Mutational analysis of a minibinder against a CENP-V/GFA domain-containing protein

The target was a CENP-V/GFA domain-containing protein from leotiomyceta, or possibly one domain of it.

Target sequence: MANKLPREDSVVVDIKDGILFGPTAKRPLGENEYLGSCHCNSVTWIAKLDVAEHVLCHCRTCQQLGGGPYSCNQIVPKEALKILTGSPKVYTYTGASGKPVQCFYCGNCTSHIYHYQAVMPDKIIIRTLLLNGGPEMPATGEIFGEGRLNWVRELQENLTNGTKKSK

Starting binder sequence: QTLEEMKAELDRLAEALKGYARGEISELERIRAQNAGQTVLVRLQRFYKENGLDMAEFKELQRKFLEAAQAQ

Here is the predicted structure of the unmutated complex.
């Protein structure tokens, strides 16, 4: 009877509290290894990051693909990401260079996991917010700053100024 | 969240991980503690960098936690 039921350590657990409990790295994680999961937990991975920081991309494509003002990324070697469970789907488009970009995402919940750009054939760009600890990582760089939406900065400044100065 | 609170949380998680080798916690609880500890370490690293604190001290906190996580 007990042998036919899922074991506690083999069950993908809901991430409502923001902690990833997806399929296990059976071994302890190493110094620079982070578990990642899409929103629905059907695709999970390990990513090796030497730099646990976000680089913000303000390009229009990132805004369209994510529906937000920018994306959070890190450039890593292709070998730095290993899929543990599930199979991401691929969306391909032609980048500004005229070369292909392949976006890997969860076909169930649409979470964008990483993308590959043919202009950087030995690298991938992973979405760092999907990693365990991602929300705690600082944003320390940005690219395509000319695409930064001006209302993002303006809103932050207005809230800060309205809070501090009232004479 | 103060530095003292983050260090205390990291210590609690490390102690829990040491219990895994003794059968005191399940594999799922080990994974939860390991992931929570990594999150605290990311928060600590940011705190040390933003406040100009000694990064060698951060590396020692990290080393101690990883030792506890690797205790089988």
């Amino acid at each position: 009877m007990a042998n036919k039921l899922p074991r506690e350590d083999s069950v993908v657990v809901d991430i409502k509290d923001g902690i990833l409990f997806g399929p296990t790295a059976k071994r302890p994680l190493g110094e620079n290894e982070y578990l990642g999961s899409c929103h629905c937990n059907s695709v999970t991975w390990i990513a090796k990051l030497d730099v646990a920081e976000h680089v913000l991309c303000h390009c229009r494509t990132c805004q369209q693909l994510g529906g937000g003002p920018y994306s959070c990324n890190q450039i890593v070697p292709k070998e730095a990401l290993k899929i543990l469970t599930g199979s991401p789907k691929v969306y391909t488009y032609t980048g500004a260079s005229g070369k292909p970009v392949q976006c890997f995402y969860c076909g169930n919940c649409t979470s964008h996991i990483y993308h590959y750009q043919a202009v950087m054939p030995d690298k991938i760009i992973i979405r760092t917010l999907l990693l365990n600890g991602g929300p705690e990582m600082p944003a320390t760089g940005e690219i395509f700053g000319e695409g930064r939406l001006n209302w993002v900065r303006e809103l932050q400044e207005n809230l800060t100024n309205g809070t501090k100065k009232s004479k | 969240q103060t530095l003292e609170e983050m260090k205390a949380e990291l210590d609690r998680l490390a102690e829990a991980l040491k219990g895994y080798a003794r059968g005191e916690i399940s594999e799922l609880e080990r994974i939860r503690a390991q992931n929570a500890g990594q999150t605290v370490l990311v928060r600590l690293q940011r705190f040390y960098k933003e406040n100009g604190l000694d990064m060698a001290e951060f590396k020692e906190l990290q080393r101690k936690f990883l030792e506890a996580a690797q205790a089988q």

All structures and outcomes described here were predicted by computation, and none was measured in the laboratory.

1. The first design changed E to I at position 27, in the binder's second helix, and predicted binding was weaker. Neither it nor the starting sequence could be placed reliably on the target, so contacts could not explain the difference. E27 was kept.

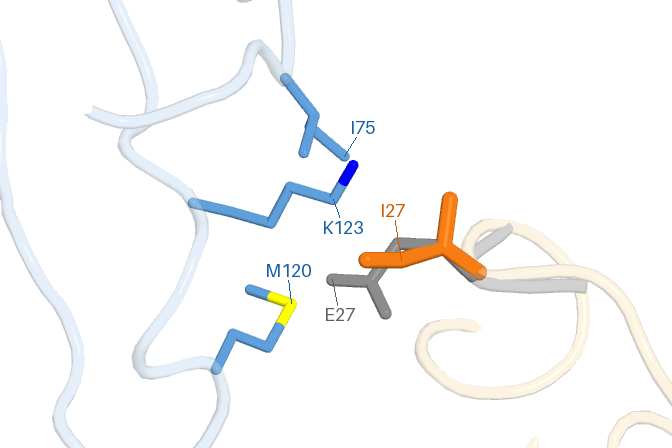
E to I at position 27 near target I75, M120 and K123, with the old binder overlaid on the new pose (old side chain gray, new orange, target residues blue). Dashes in these pictures mark polar contacts in a single prediction; the text counts only contacts that most of the models share.

2. Mutating R to K at position 30, also in helix 2, was expected to hurt. Lysine preserved the positive charge, but with the binding mode still uncertain, no structural cause could be assigned. The starting design remained the parent sequence.

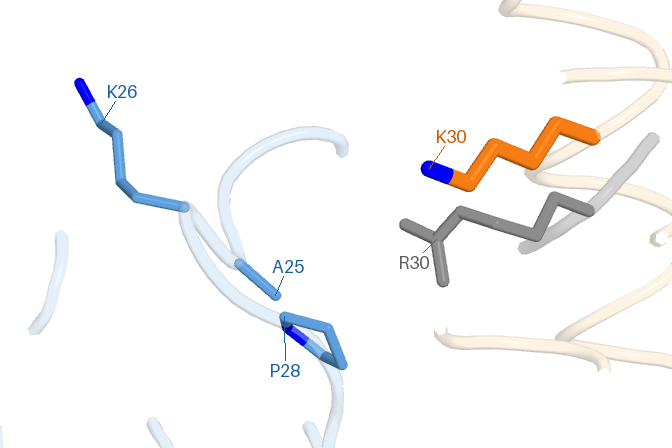
R to K at position 30, with target A25, K26 and P28.

3. Two helix 2 mutations, L to A at position 28 and T to D at position 39, together lowered predicted affinity. One shortened a hydrophobic side chain and the other added a negative charge, but there was no dependable interface against which to judge either. Both were discarded.

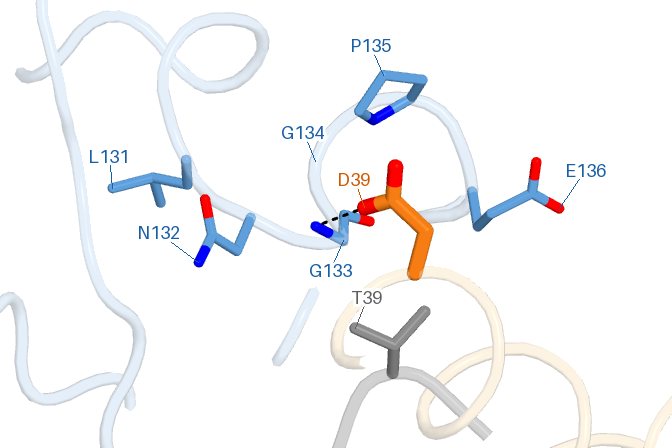
T to D at position 39, with target N132, G133 and E136.

4. Combining N to Q at position 35 in helix 2 with Q to N at position 70 in helix 3 was expected to enhance affinity. A well-defined binding mode now emerged. Binder Q35 lay against target I19 and N132, hydrogen-bonded to the backbone of target L20, and bonded to N132 through its own backbone. Binder N70 rested on target P28 and hydrogen-bonded to the backbone of target L29. The altered amide lengths may have suited these backbone groups, although neither mutation was tested alone. This design became the parent sequence.

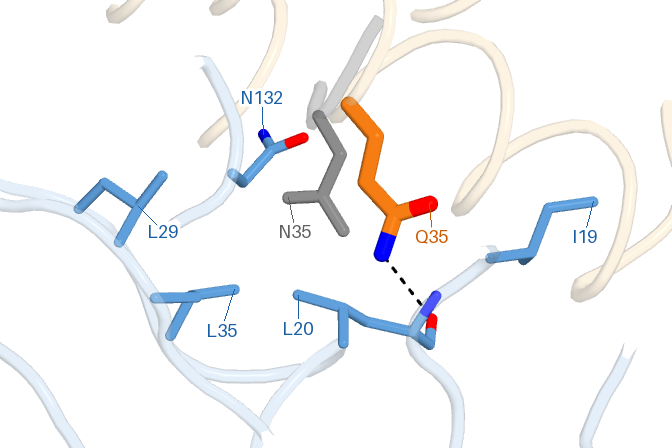
N to Q at position 35, with target I19, L20 and N132.

5. With R to G at position 32 in helix 2, predicted binding was much weaker. The arginine had leaned on target I19, and the mutant had no reliable placement. Glycine both removes the side chain and tends to destabilize helices, and either effect may have contributed. R32 was retained.

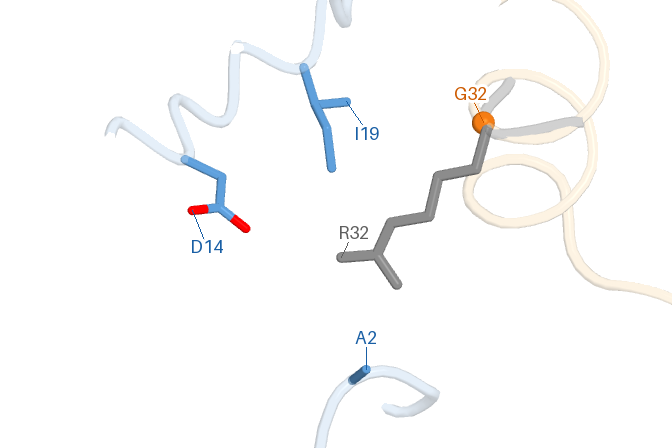
R to G at position 32, overlaid on the parent pose, with target A2, D14 and I19.

6. The design carrying R to E at both position 30 in helix 2 and position 63 in helix 3 was expected to be a weaker binder. R30 had hydrogen-bonded to the backbone of target A25, whereas R63 had no consistent partner. After the two charge reversals the binding mode became uncertain, perhaps because the added negative charge suited a site with several glutamates poorly. The parent sequence was unchanged.

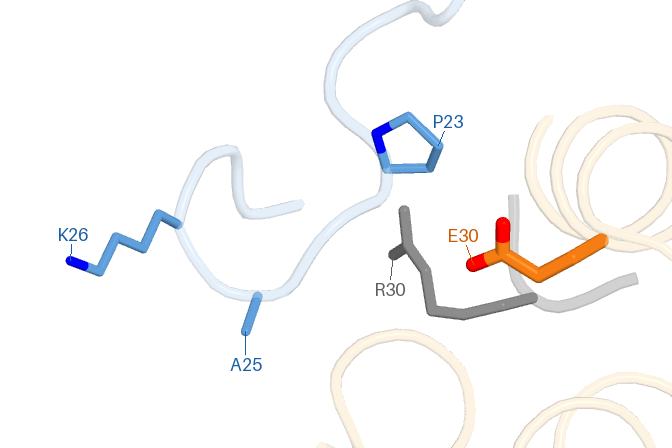
R to E at position 30, with target P23, A25 and K26.

7. Changing N to F at position 70 in helix 3 was expected to reduce affinity sharply. The asparagine had contacted target P28 and hydrogen-bonded to the backbone of target L29, while the mutant could not be positioned with confidence. A phenyl ring cannot form that bond and may have been too bulky for this loop. N70 stayed.

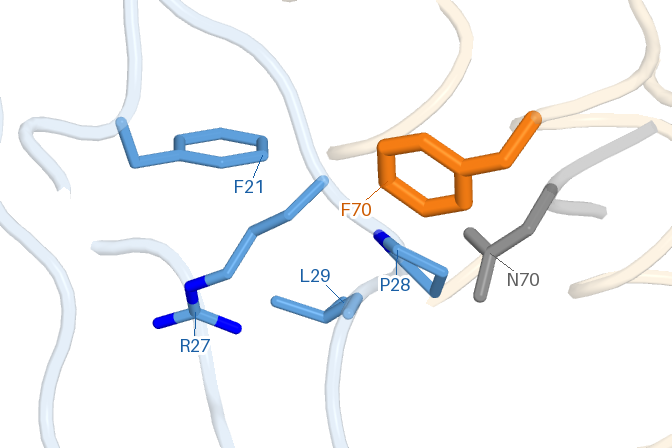
N to F at position 70, with target F21, R27, P28 and L29.

8. Mutating Q to M at position 34 in helix 2 gave stronger predicted binding. The glutamine had sat against target L29, whereas methionine met target L35, a plausible partner for a flexible nonpolar side chain. Binder Q38 gained contact with target N132, and binder Q38 and T39 gained hydrogen bonds to the target backbone at L35 and G133, respectively. Meanwhile, binder L28 lost target F21, and binder R30 and I31 lost target A25. The benefit may therefore have come from a redistribution of contacts along the helix. M34 was carried forward.

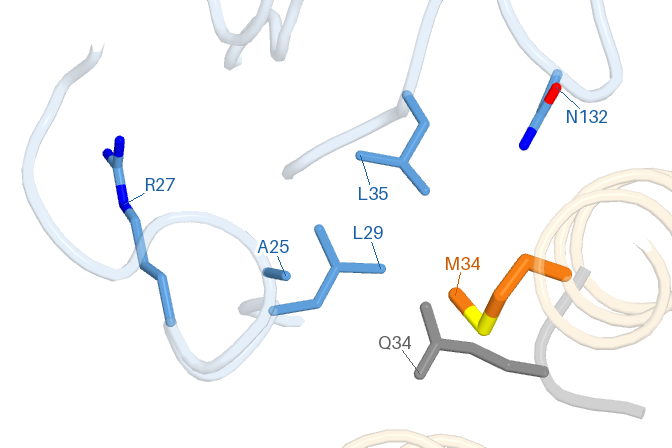
Q to M at position 34, with target L29, L35 and N132.

9. When R to G at position 43 in helix 2 was paired with Q to V at position 62 in helix 3, predicted affinity was far lower. R43 had formed a salt bridge with target E136, and Q62 had touched target E31 and hydrogen-bonded to its backbone. Neither new side chain could supply those polar interactions, and no clear binding mode remained. The two effects could not be separated, and both mutations were dropped.

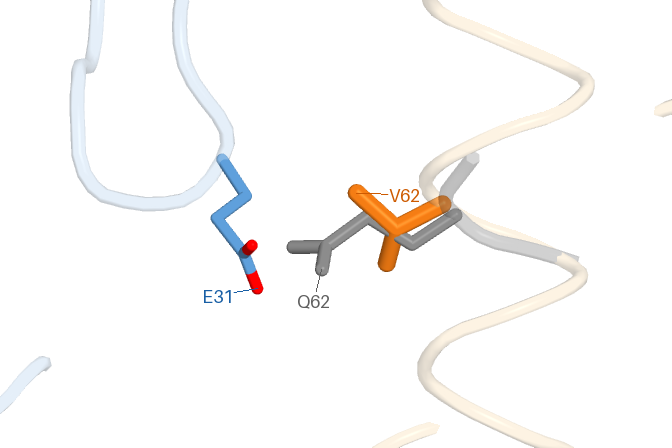
Q to V at position 62, overlaid on the parent pose, with target E31.

10. Together, K to R at position 49 in helix 2 and L to V at position 66 in helix 3 were expected to help. K49 had only grazed target E53, whereas R49 settled against target V51. The smaller V66 kept the leucine's contacts with target L29 and E31. Binder Q38 and V42 gained contact with target Y34, and binder Q45 hydrogen-bonded to the backbone of target A52, although binder K59 lost its salt bridge with target E31. Closer seating of helix 2 may explain the gain, which could not be credited to either mutation alone. Both entered the parent sequence.

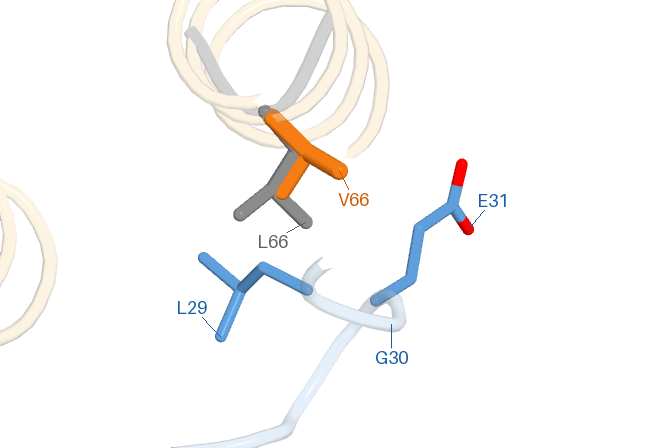
L to V at position 66, with the old binder overlaid on the new pose beside target L29, G30 and E31.

11. In helix 3, R to H at position 63 and V to I at position 66 left predicted affinity essentially unchanged. Both positions lost contact with target E31, although I66 still met target L29. Binder K59 regained its salt bridge with target E31, possibly offsetting those losses. The parent sequence was retained.

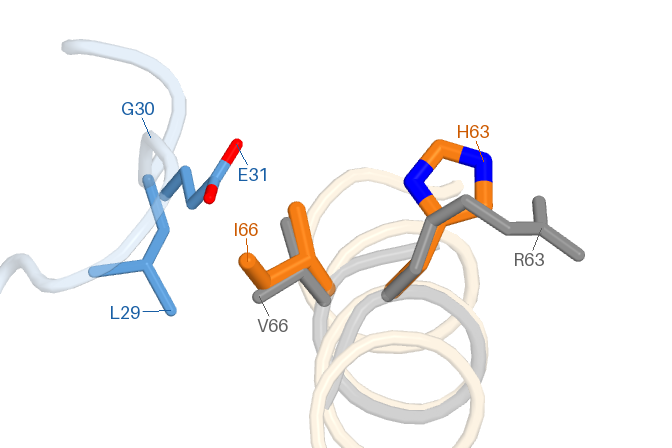
V to I at position 66 and R to H at position 63, with target L29, G30 and E31.

12. The design with R to N at position 30 in helix 2 was expected to be a stronger binder. By this stage R30 only brushed target A25, and N30 had no lasting contact, but the neighboring binder residue I31 gained packing against target G22 and P23. The benefit thus seemed indirect. Lysine and glutamate had been tried here in different parent sequences, the latter alongside another mutation, so no general rule about size or charge followed. N30 was adopted.

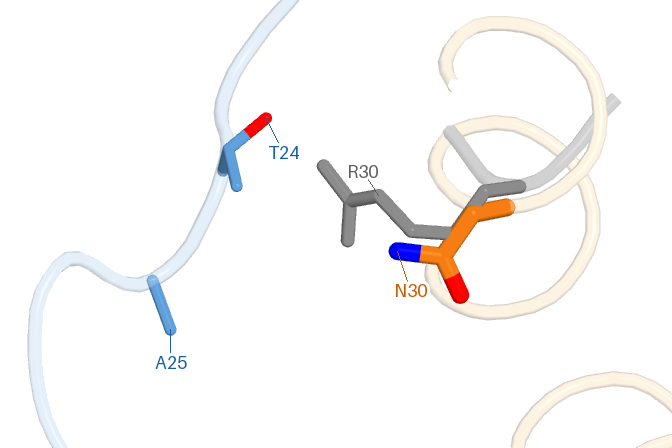
R to N at position 30, with target T24 and A25.

13. Changing Q to M at position 35 in helix 2 made predicted binding much weaker. Methionine kept the glutamine's contact with target N132, hydrogen-bonded to it through the binder backbone, and also reached target L35. However, the binder shifted: its V66 gained target G30, while its L28 lost target F21 and its I31 lost target G22 and P23. The local gains apparently did not repay the loss of packing on that loop. Q35 was kept.

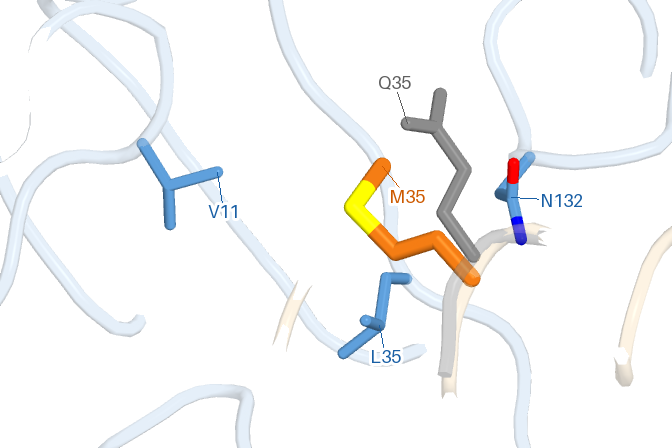
Q to M at position 35, with the old binder overlaid on the new pose beside target V11, L35 and N132.

14. Pairing R to K at position 46 in helix 2 with V to H at position 66 in helix 3 was expected to reduce affinity. K46 still lay against target P138. H66 kept target L29 but exchanged contact with target E31 for a hydrogen bond to the backbone of target G30. Binder M34, R43 and R49 gained packing against target L35, E136 and V51, respectively, while binder I31 lost target G22 and binder K59 lost a hydrogen bond to target N32. These mixed changes did not clearly explain the outcome, and neither mutation was kept.

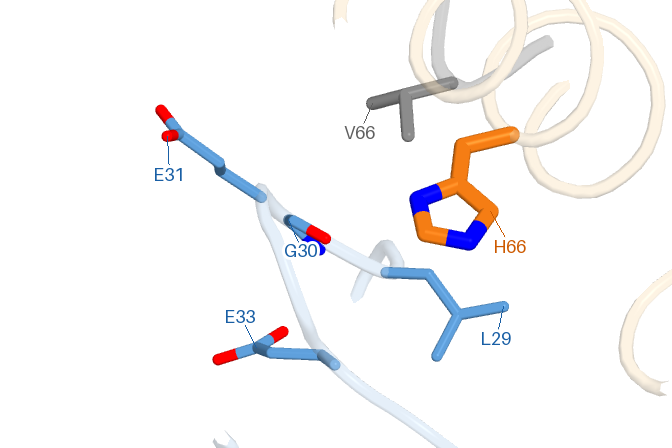
V to H at position 66, with target L29, G30, E31 and E33.

15. In helix 2, V to T at position 42 together with R to A at position 46 was expected to hurt severely. V42 had nestled among target Y34, G133, E136 and M137, and R46 had rested on target P138, whereas the mutant had no trustworthy placement. Introducing a hydroxyl into a partly nonpolar site, removing the long side chain beside the proline, or both may have been responsible. The parent sequence stood.

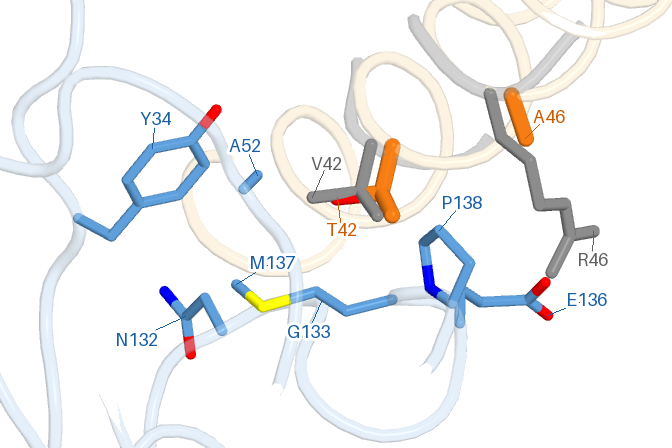
V to T at position 42 and R to A at position 46, overlaid on the parent pose, with target Y34, G133, E136, M137 and P138.

16. After mutation of I to L at position 31 in helix 2, predicted affinity was lower. Isoleucine had fitted against target F21, G22 and P23, while leucine made only glancing contact with P23. Since the two are isomers, the position of the branch probably mattered more than hydrophobicity. I31 was retained.

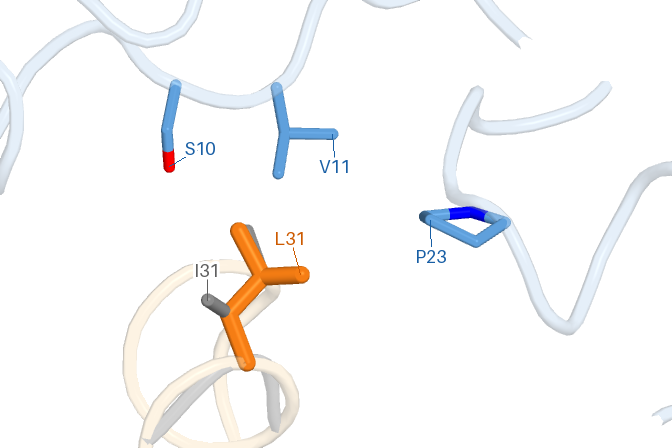
I to L at position 31, with the old binder overlaid on the new pose beside target S10, V11 and P23.

Design 12 was the best overall, with a confidently modelled interface and far stronger predicted binding than the start. It carried R to N at position 30, Q to M at position 34, N to Q at position 35, K to R at position 49, L to V at position 66 and Q to N at position 70.

Final binder sequence: QTLEEMKAELDRLAEALKGYARGEISELENIRAMQAGQTVLVRLQRFYRENGLDMAEFKELQRKFVEAANAQ

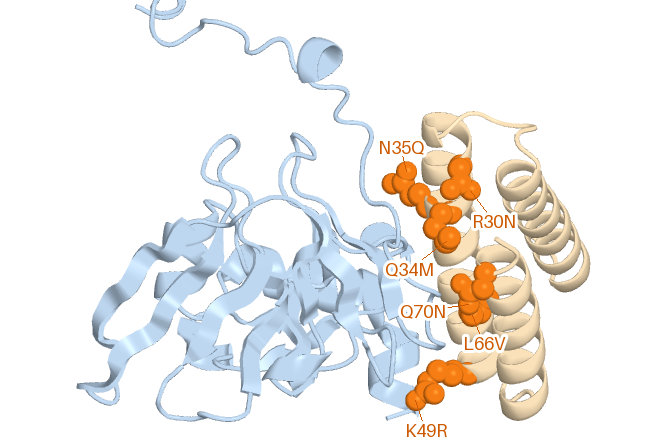
The final complex, with the target pale blue, the binder pale orange and side chains that differ from the start as orange spheres.

The predictions favored an interface carried mainly by binder helix 2, with closely fitting nonpolar side chains: L28 and I31 on the target loop from F21 to P23, M34 near target L29 or L35, and V42 against target Y34 and M137. Neutral polar residues complemented them, with binder Q35 against target N132 and binder Q38, T39 and Q45 hydrogen-bonding to the target backbone. In the best design, binder R43 and R49 formed salt bridges with target E136 and E53, and binder R46 covered target P138. On helix 3, the favored arrangement had K59 and Q62 bonding to target N32, an aliphatic residue at position 66 beside target L29, and a small amide at position 70 bonding to that leucine's backbone. Several of these preferences rested only on modelled contacts or paired mutations. The predictions disfavored glycine in helix 2, phenylalanine at position 70, methionine at position 35, leucine at position 31, the paired charge reversals at positions 30 and 63, and the joint loss of V42 and R46.